The target is an SRPBCC family protein from Flavobacteriales.

Target sequence: MKITREIESLENSIKSLINFFEEIKNYKKIFDEDITSFEVLNENTFRLKIGSFPNISLTHKKTSNNSFSLKSNSDNFDFEIHINLSEINMSSTKCQIIFNGNFSTMIEMMAKKPLENFLTNISKKIEGLVLIN

Starting binder sequence: NNPALKALKSPLAQALLIIAVGEVLEPAFKKALKNPGDLSEAEKILKKKFPGFSDKDIKRIARRLYRLFLREKKKLAKKKQ

A model of the two together, with the target as the first chain:
């Protein structure tokens, strides 16, 4: 399963966005407000809690100069989120968000709409960022 | 007002729920097709995975996931025709 969202133009320089996504603590700013806790576990791993649901841990990696991944650390969850940045000009940047998961056909069909809505919410949070150059 | 129901409104929570338990619940849902209204096996699995939820919330989650399973199963059958 692969779901893509593109933000055609962010009003932030690519350098400011790279600095933002390199810092694990900043990822709490782009997830849903329904997350009850955000906990940094080590240099590259953070954990999300949503009410009484199982916690999810994500491992952060810088995959290129302009690209980042969040990979699930759990036997219960097998997915990745990729964030790819492309410079438009000195003050604007294109952002692509990709969800990848290897699930059964039934799980893919059941989870598709919730995952699309989740990625849309992330995209809105990223569009709303105001970063210092 | 119910914390479990509020969490089910979150797209992330819904996605994580489906991903975490979907494979384990599928056999229980297939049995429920043969015995309509009997979600007791799905409820046992959900209670084991989410011991913090009340029995009432487990029943609501099982029913909601089952309805979604039926809807998607029906769509899949139409595509194969």
């Amino acid at each position: 399963m692969k779901i893509t969202r593109e933000i055609e133009s962010l009003e932030n320089s690519i350098k400011s966005l790279i600095n933002f996504f390199e810092e694990i603590k900043n990822y709490k700013k782009i997830f849903d407000e329904d997350i009850t806790s955000f906990e940094v576990l080590n240099e590259n791993t953070f954990r999300l809690k949503i009410g009484s649901f199982p916690n999810i841990s994500l491992t952060h990696k810088k995959t290129s100069n302009n690209s980042f991944s969040l990979k699930s650390n759990s036997d219960n969850f097998d997915f990745e989120i990729h964030i790819n940045l492309s410079e438009i000009n000195m003050s604007s940047t294109k952002c692509q968000i990709i969800f990848n998961g290897n699930f059964s056909t039934m799980i893919e069909m059941m989870a598709k709409k919730p995952l699309e809505n989740f990625l849309t919410n992330i995209s809105k949070k990223i569009e709303g960022l105001v970063l210092i150059n | 007002n119910n914390p479990a129901l509020k969490a089910l409104k979150s797209p992330l929570a819904q996605a994580l729920l489906i991903i975490a338990v979907g494979e384990v619940l599928e056999p229980a849902f297939k049995k429920a097709l043969k015995n309509p209204g009997d979600l007791s096996e799905a409820e046992k699995i959900l209670k084991k995975k989410f011991p913090g939820f009340s029995d009432k919330d487990i029943k609501r989650i099982a029913r909601r996931l089952y309805r979604l399973f039926l809807r998607e199963k029906k769509k899949l059958a139409k595509k194969k025709q």

All structures described here are computed models of the binder with its target, and every binding outcome is a prediction drawn from them, not a measurement.

## Mutant 1: L16Y

L16Y ranks level with the starting design, which remains the baseline. In the binder's second helix, L16 lies against target I56 and F77. Tyrosine keeps both, reaches target F53 and P54, and hydrogen bonds to the P54 backbone. Binder P11 and L12 also gain contacts, but A20 and E26 lose theirs, which may offset the benefit.

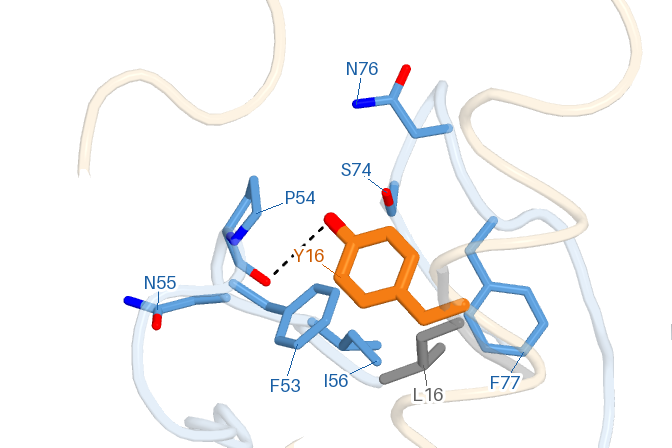
L16Y near target F53, P54, I56 and F77, with the old side chain in gray, the new one in orange and target residues in blue. Each close-up shows one of several predicted models, with close polar atoms joined by dashes; the description keeps to bonds found in a majority of the models.

## Mutant 2: I18V/A20L

I18V/A20L underperforms in silico and is dropped. Both positions are in helix 2. Valine retains the contacts of I18 with target M110 and A111 and adds I107, while leucine at 20 extends from target F77 to P54. Binder K49 loses its hydrogen bond to target N76. These contacts do not clearly explain the decline, and neither change is tested alone.

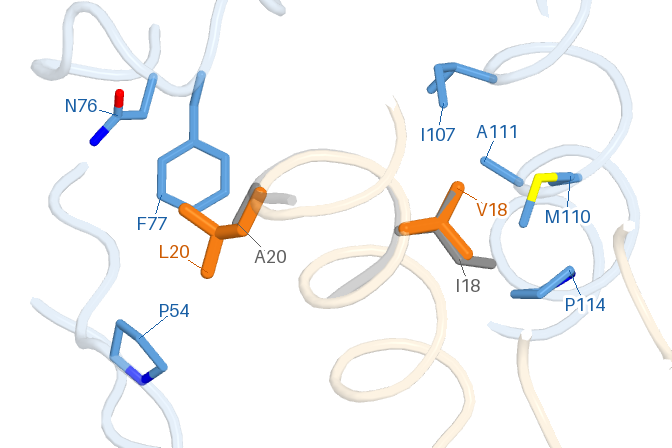
I18V/A20L with target P54, F77, I107, M110 and A111.

## Mutant 3: L68V/L76V

With L68V/L76V, the modelled interaction is essentially unchanged, and the baseline stands. Both side chains are in helix 4. V68 still meets target M110, and V76 keeps target M109 but no longer reaches T105. Despite further shifts, including another loss of the binder K49 hydrogen bond, shorter hydrophobic residues seem adequate here.

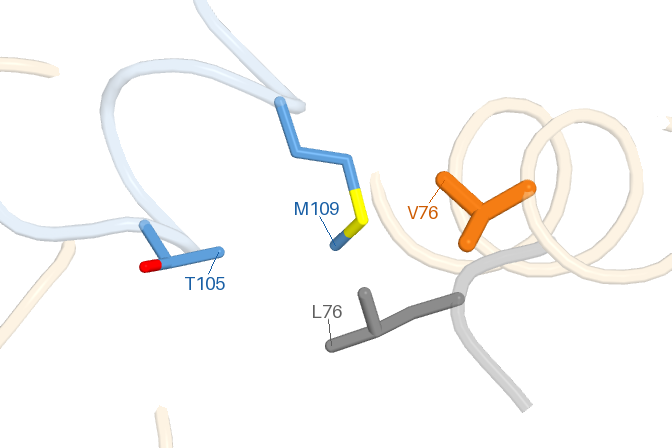
L76V beside target T105 and M109.

## Mutant 4: P11V/A15Y

P11V/A15Y ranks far lower and is discarded. In the baseline, P11 begins helix 2 against target N117 and F118, and A15 faces target L115 a turn later. The mutant cannot be placed reliably on the target, so its contacts are unknown. Tyrosine may be too large for the space alanine occupies, or proline may be needed to shape the start of the helix.

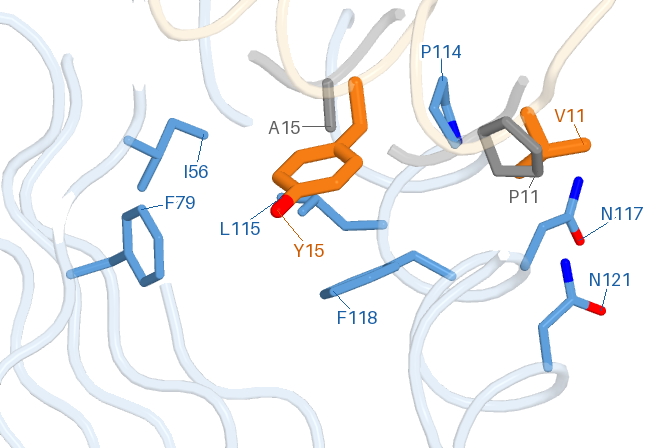
P11V/A15Y with target L115, N117 and F118.

## Mutant 5: A13M

A13M is expected to bind about as well as the baseline and is not retained. The helix 2 alanine touches target F53, and methionine keeps that contact while reaching target I50. There appears to be room for a longer, flexible side chain, but little reward for it.

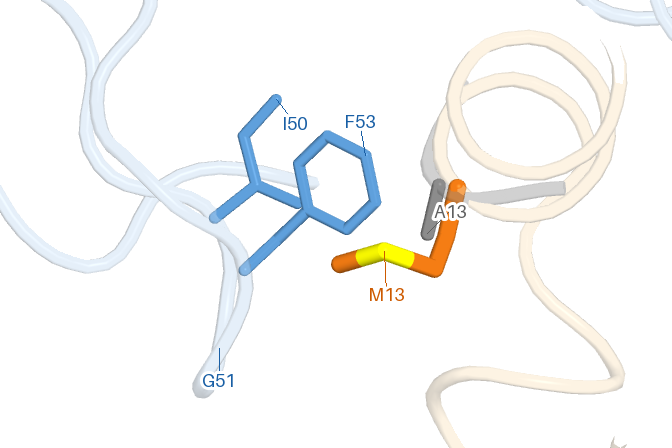
A13M next to target I50 and F53.

## Mutant 6: I19W/L65I

The modelled interaction gets weaker with I19W/L65I, so the baseline is kept. In helix 2, I19 sits against the aromatic rings of target F77 and F103. Tryptophan keeps F77 and hydrogen bonds to the backbone of target N76, but gives up F103. Position 65 in helix 4 only grazes target M110 with either residue, and binder L68 loses its contact with that methionine. The loss of F103 is a plausible cause, although this pair does not isolate it.

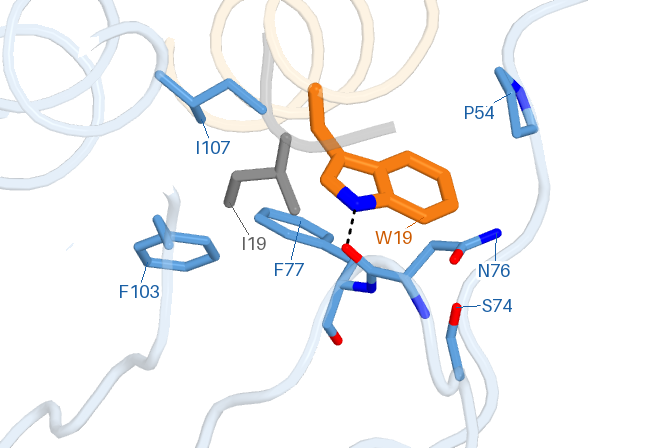
I19W among target N76, F77 and F103.

## Mutant 7: E23S

E23S makes no appreciable difference in silico and is set aside. The helix 2 glutamate has only marginal contact with target S104 and I107, and serine merely brushes I107. Neither its length nor its charge seems to matter much in this design.

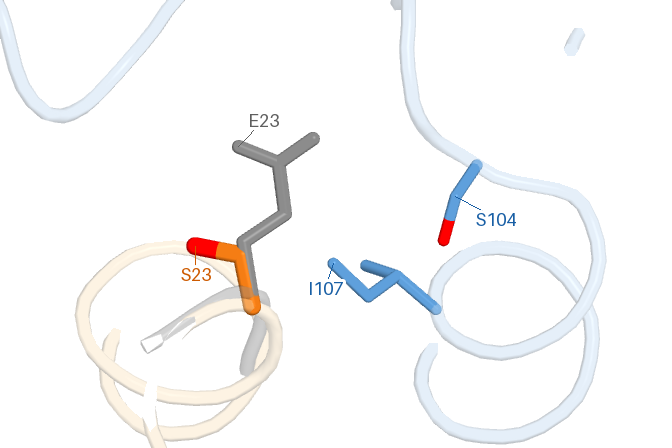
E23S near target S104 and I107.

## Mutant 8: I19W/L76W

I19W/L76W is expected to be a weaker binder and is not carried forward. W19 again contacts target F77 without F103, while W76 in helix 4 keeps target M109 and loses T105. Binder A20, K49 and F50 also lose contacts. A second decline involving I19W suggests that the bulky ring fits poorly at 19, though L76W may contribute.

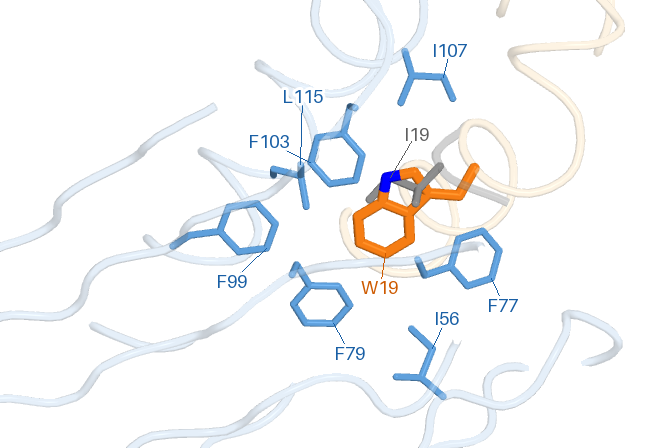
I19W with target F77, F103 and neighbouring hydrophobic residues.

## Mutant 9: I19E

I19E ranks lower, leaving the baseline in place. Glutamate lies against target N76 and F77 and, like tryptophan, loses F103. Contacts elsewhere shift in both directions. This single change shows that position 19 matters in its own right, probably because a charged group is a poor substitute for an aliphatic one beside the target's phenylalanines.

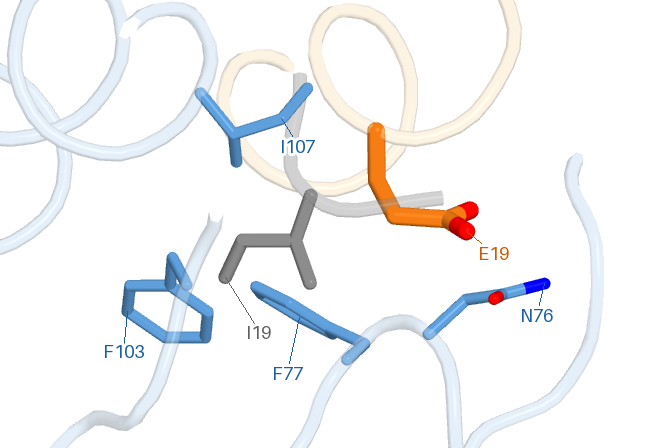
I19E near target N76, F77 and F103.

## Mutant 10: E23Q/F50L

E23Q/F50L performs on a par with the baseline in silico and is not adopted. Q23 remains peripheral, just reaching target I107. In the loop after binder helix 3, leucine preserves the contacts of F50 with target F53 and P54, so a hydrophobic residue seems sufficient there without an aromatic ring.

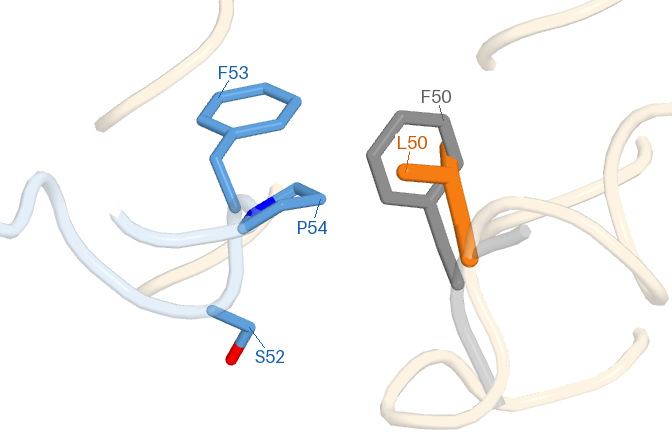
F50L beside target S52, F53 and P54.

## Mutant 11: E72P

E72P outperforms the starting design in silico and becomes the baseline. In helix 4, E72 lies against target M109 and M110, whereas proline contacts only M109. Elsewhere, binder P11 gains target P114, I18 gains target I107 and I61 gains target F53. Binder K49 loses its hydrogen bond, and L76 leaves target M109.

Removing a charge beside the methionines may help. Proline also tends to bend or break a helix, so it could let the binder settle differently, which would fit the distant shifts in contact.

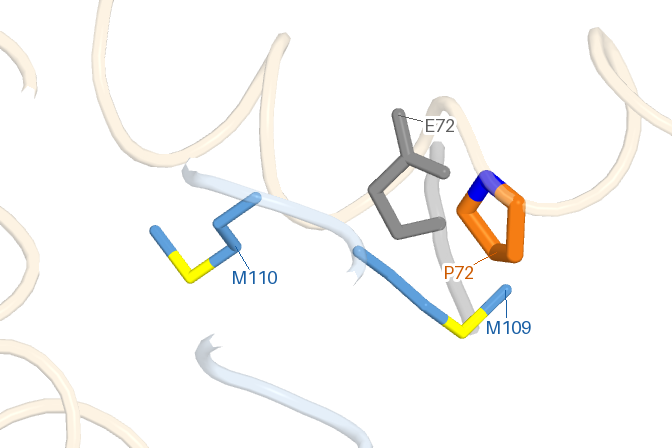
E72P next to target M109 and M110.

## Mutant 12: E26I/F50Y

Adding E26I/F50Y makes the modelled interaction stronger, and both changes join E72P in the baseline. The partners stay the same: target M106 for position 26 in helix 2, and target P54 for loop position 50. Isoleucine offers methionine a nonpolar surface in place of a carboxylate, while tyrosine preserves a ring against the proline. The first is an appealing explanation, but the two effects cannot be separated.

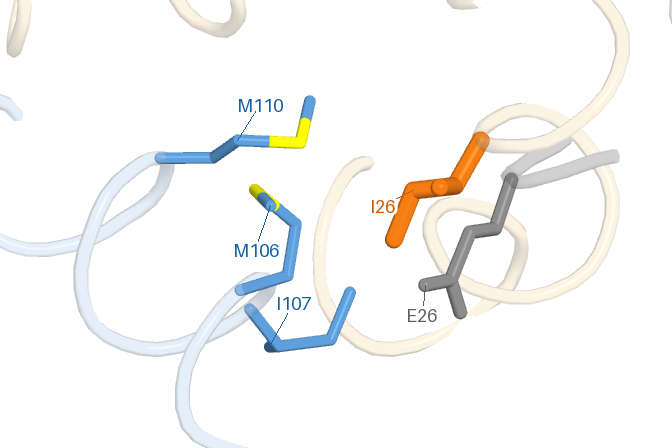
E26I with target M106, I107 and M110.

## Mutant 13: Q14L/K73W

Q14L/K73W ranks higher and is carried forward as the new baseline. In helix 2, leucine replaces a polar glutamine against target P114. In helix 4, K73 has no consistent partner, but tryptophan reaches target M106. Binder P72 also gains M106, K75 gains target M109 and A20 gains target P54, while L68 leaves target P114. Both changes put hydrophobic side chains against nonpolar target residues, and either or both may account for the gain.

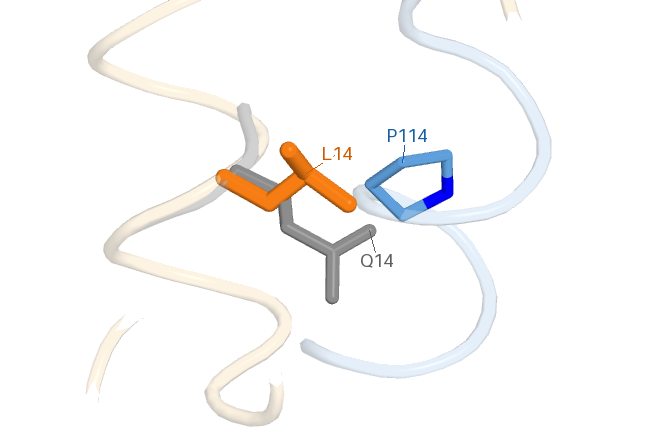
Q14L against target P114.

## Mutant 14: S10N

The modelled interaction holds steady with S10N, and the baseline does not change. In the loop before helix 2, S10 now hydrogen bonds to target E33. Asparagine bonds to that residue's backbone and touches target I50, while binder K6 loses target I35. One small polar residue appears to serve about as well as the other.

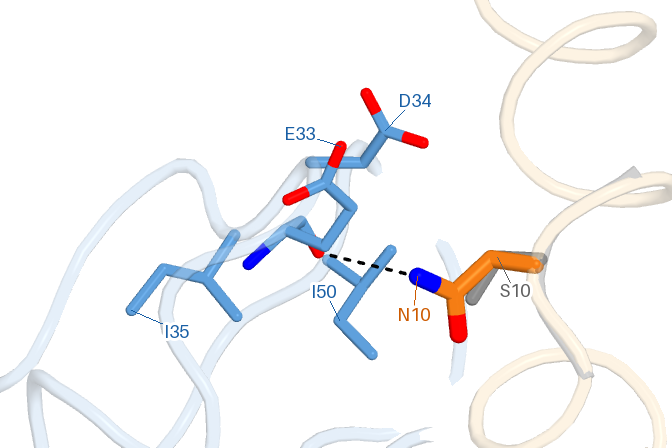
S10N near target E33, D34, I35 and I50.

## Mutant 15: L12F/L68I

L12F/L68I ranks alongside the baseline and is not kept. In helix 2, L12 contacts target I50 and F118, and phenylalanine additionally reaches target F31, L48 and F79. I68 in helix 4 meets target M110 more fully than leucine does. However, binder K6 and L17 lose contacts and S10 loses its hydrogen bond. Filling this hydrophobic pocket further may come at the expense of the fit nearby.

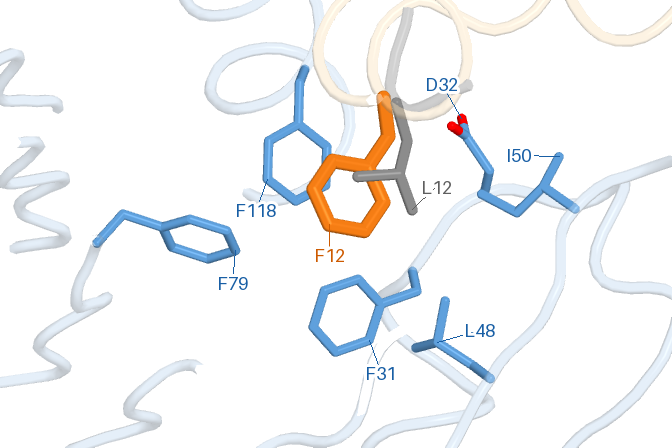
L12F among target F31, L48, I50, F79 and F118.

## Mutant 16: E23L/Y50E

E23L/Y50E underperforms the baseline in silico and is rejected. By this stage, binder E23 hydrogen bonds to target S104 and rests against I107, and leucine keeps only the latter contact. At loop position 50, glutamate trades target P54 for contact with target F53 and a hydrogen bond to its backbone. Binder L17 and A20 also lose P54, and I61 loses target F53. Poorer hydrophobic cover of this target loop may be responsible, as may the missing S104 bond.

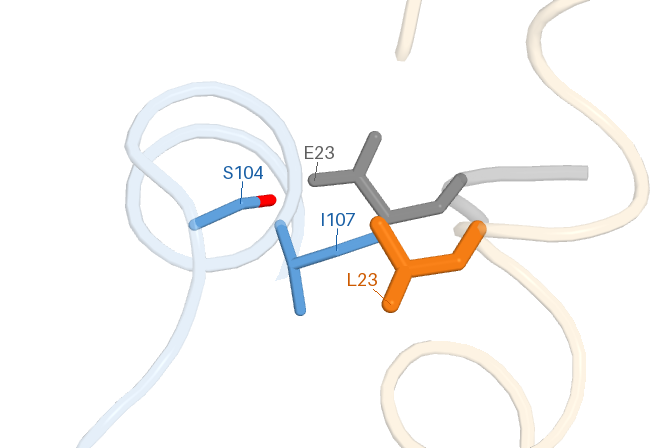
E23L beside target S104 and I107.

## Mutant 17: I19L/E23Q

Predicted binding is comparable for I19L/E23Q, so the baseline stays. Leucine keeps target F77 and F103 and adds F79, and glutamine preserves both the S104 hydrogen bond and the I107 contact. Binder P11 loses target P114. Unlike tryptophan and glutamate, leucine maintains contact with F103, supporting the inference that position 19 suits a medium-sized aliphatic residue.

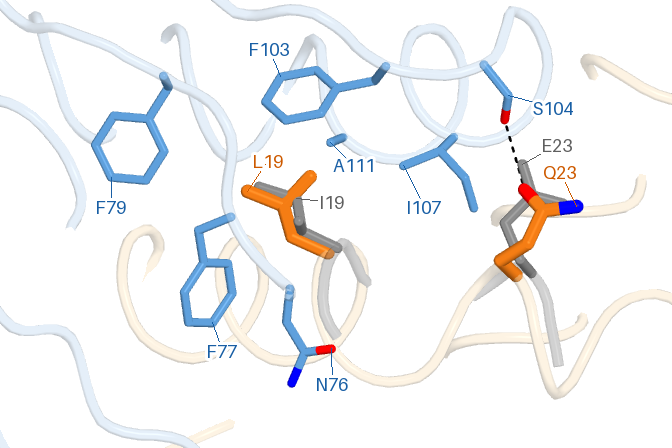
I19L/E23Q with target F77, F79, F103, S104 and I107.

## Mutant 18: A7V

A7V neither raises nor lowers the ranking noticeably and is left out. Both residues contact target F53 from helix 1. Nearby, binder K6 moves from target I35 to G51, and S10 exchanges its bond to target E33 for contact with D34. Binder L16 gains target F53 as L8 loses it. This edge of the interface seems able to rearrange at little cost.

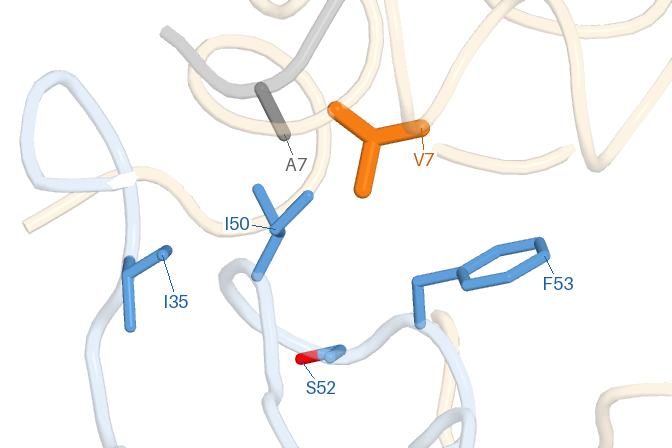
A7V near target I35, I50, S52 and F53.

## Final design and target preferences

The best design is mutant 13, which carries Q14L/E26I/F50Y/E72P/K73W. It ranks far higher than the starting design, and its interface is modelled with confidence.

Final binder sequence: NNPALKALKSPLALALLIIAVGEVLIPAFKKALKNPGDLSEAEKILKKKYPGFSDKDIKRIARRLYRLFLRPWKKLAKKKQ

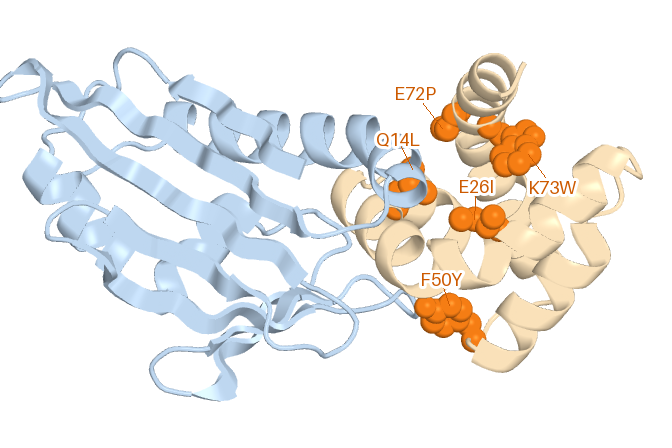
The final complex, with the target in pale blue, the binder in pale orange and side chains that differ from the start as orange spheres.

The predictions favor a largely hydrophobic interface centred on binder helix 2. Binder L12, L16 and I19 cover target I50, I56, F77, F79, F103 and F118, while I18 meets target I107, M110 and A111. Position 19 does best with isoleucine or leucine reaching F103. Positions 12 and 16 accept aromatic residues without a predicted gain.

Around this core, the models favor nonpolar side chains in place of polar or charged ones: L14 against target P114, and I26, P72 and W73 around target M106, M109 and M110. Only E72P is shown to help on its own. Binder position 50 suits a hydrophobic or aromatic residue against target P54, whereas polar residues able to hydrogen bond are compatible with positions 10 and 23.

The predictions argue against glutamate at 19, and probably tryptophan there too. They also disfavor the pairs I18V/A20L, E23L/Y50E and especially P11V/A15Y, so the cautious choice is to keep proline at 11 and a small residue at 15. Extra bulk or an added hydrogen bond does not by itself make a stronger predicted binder to this target.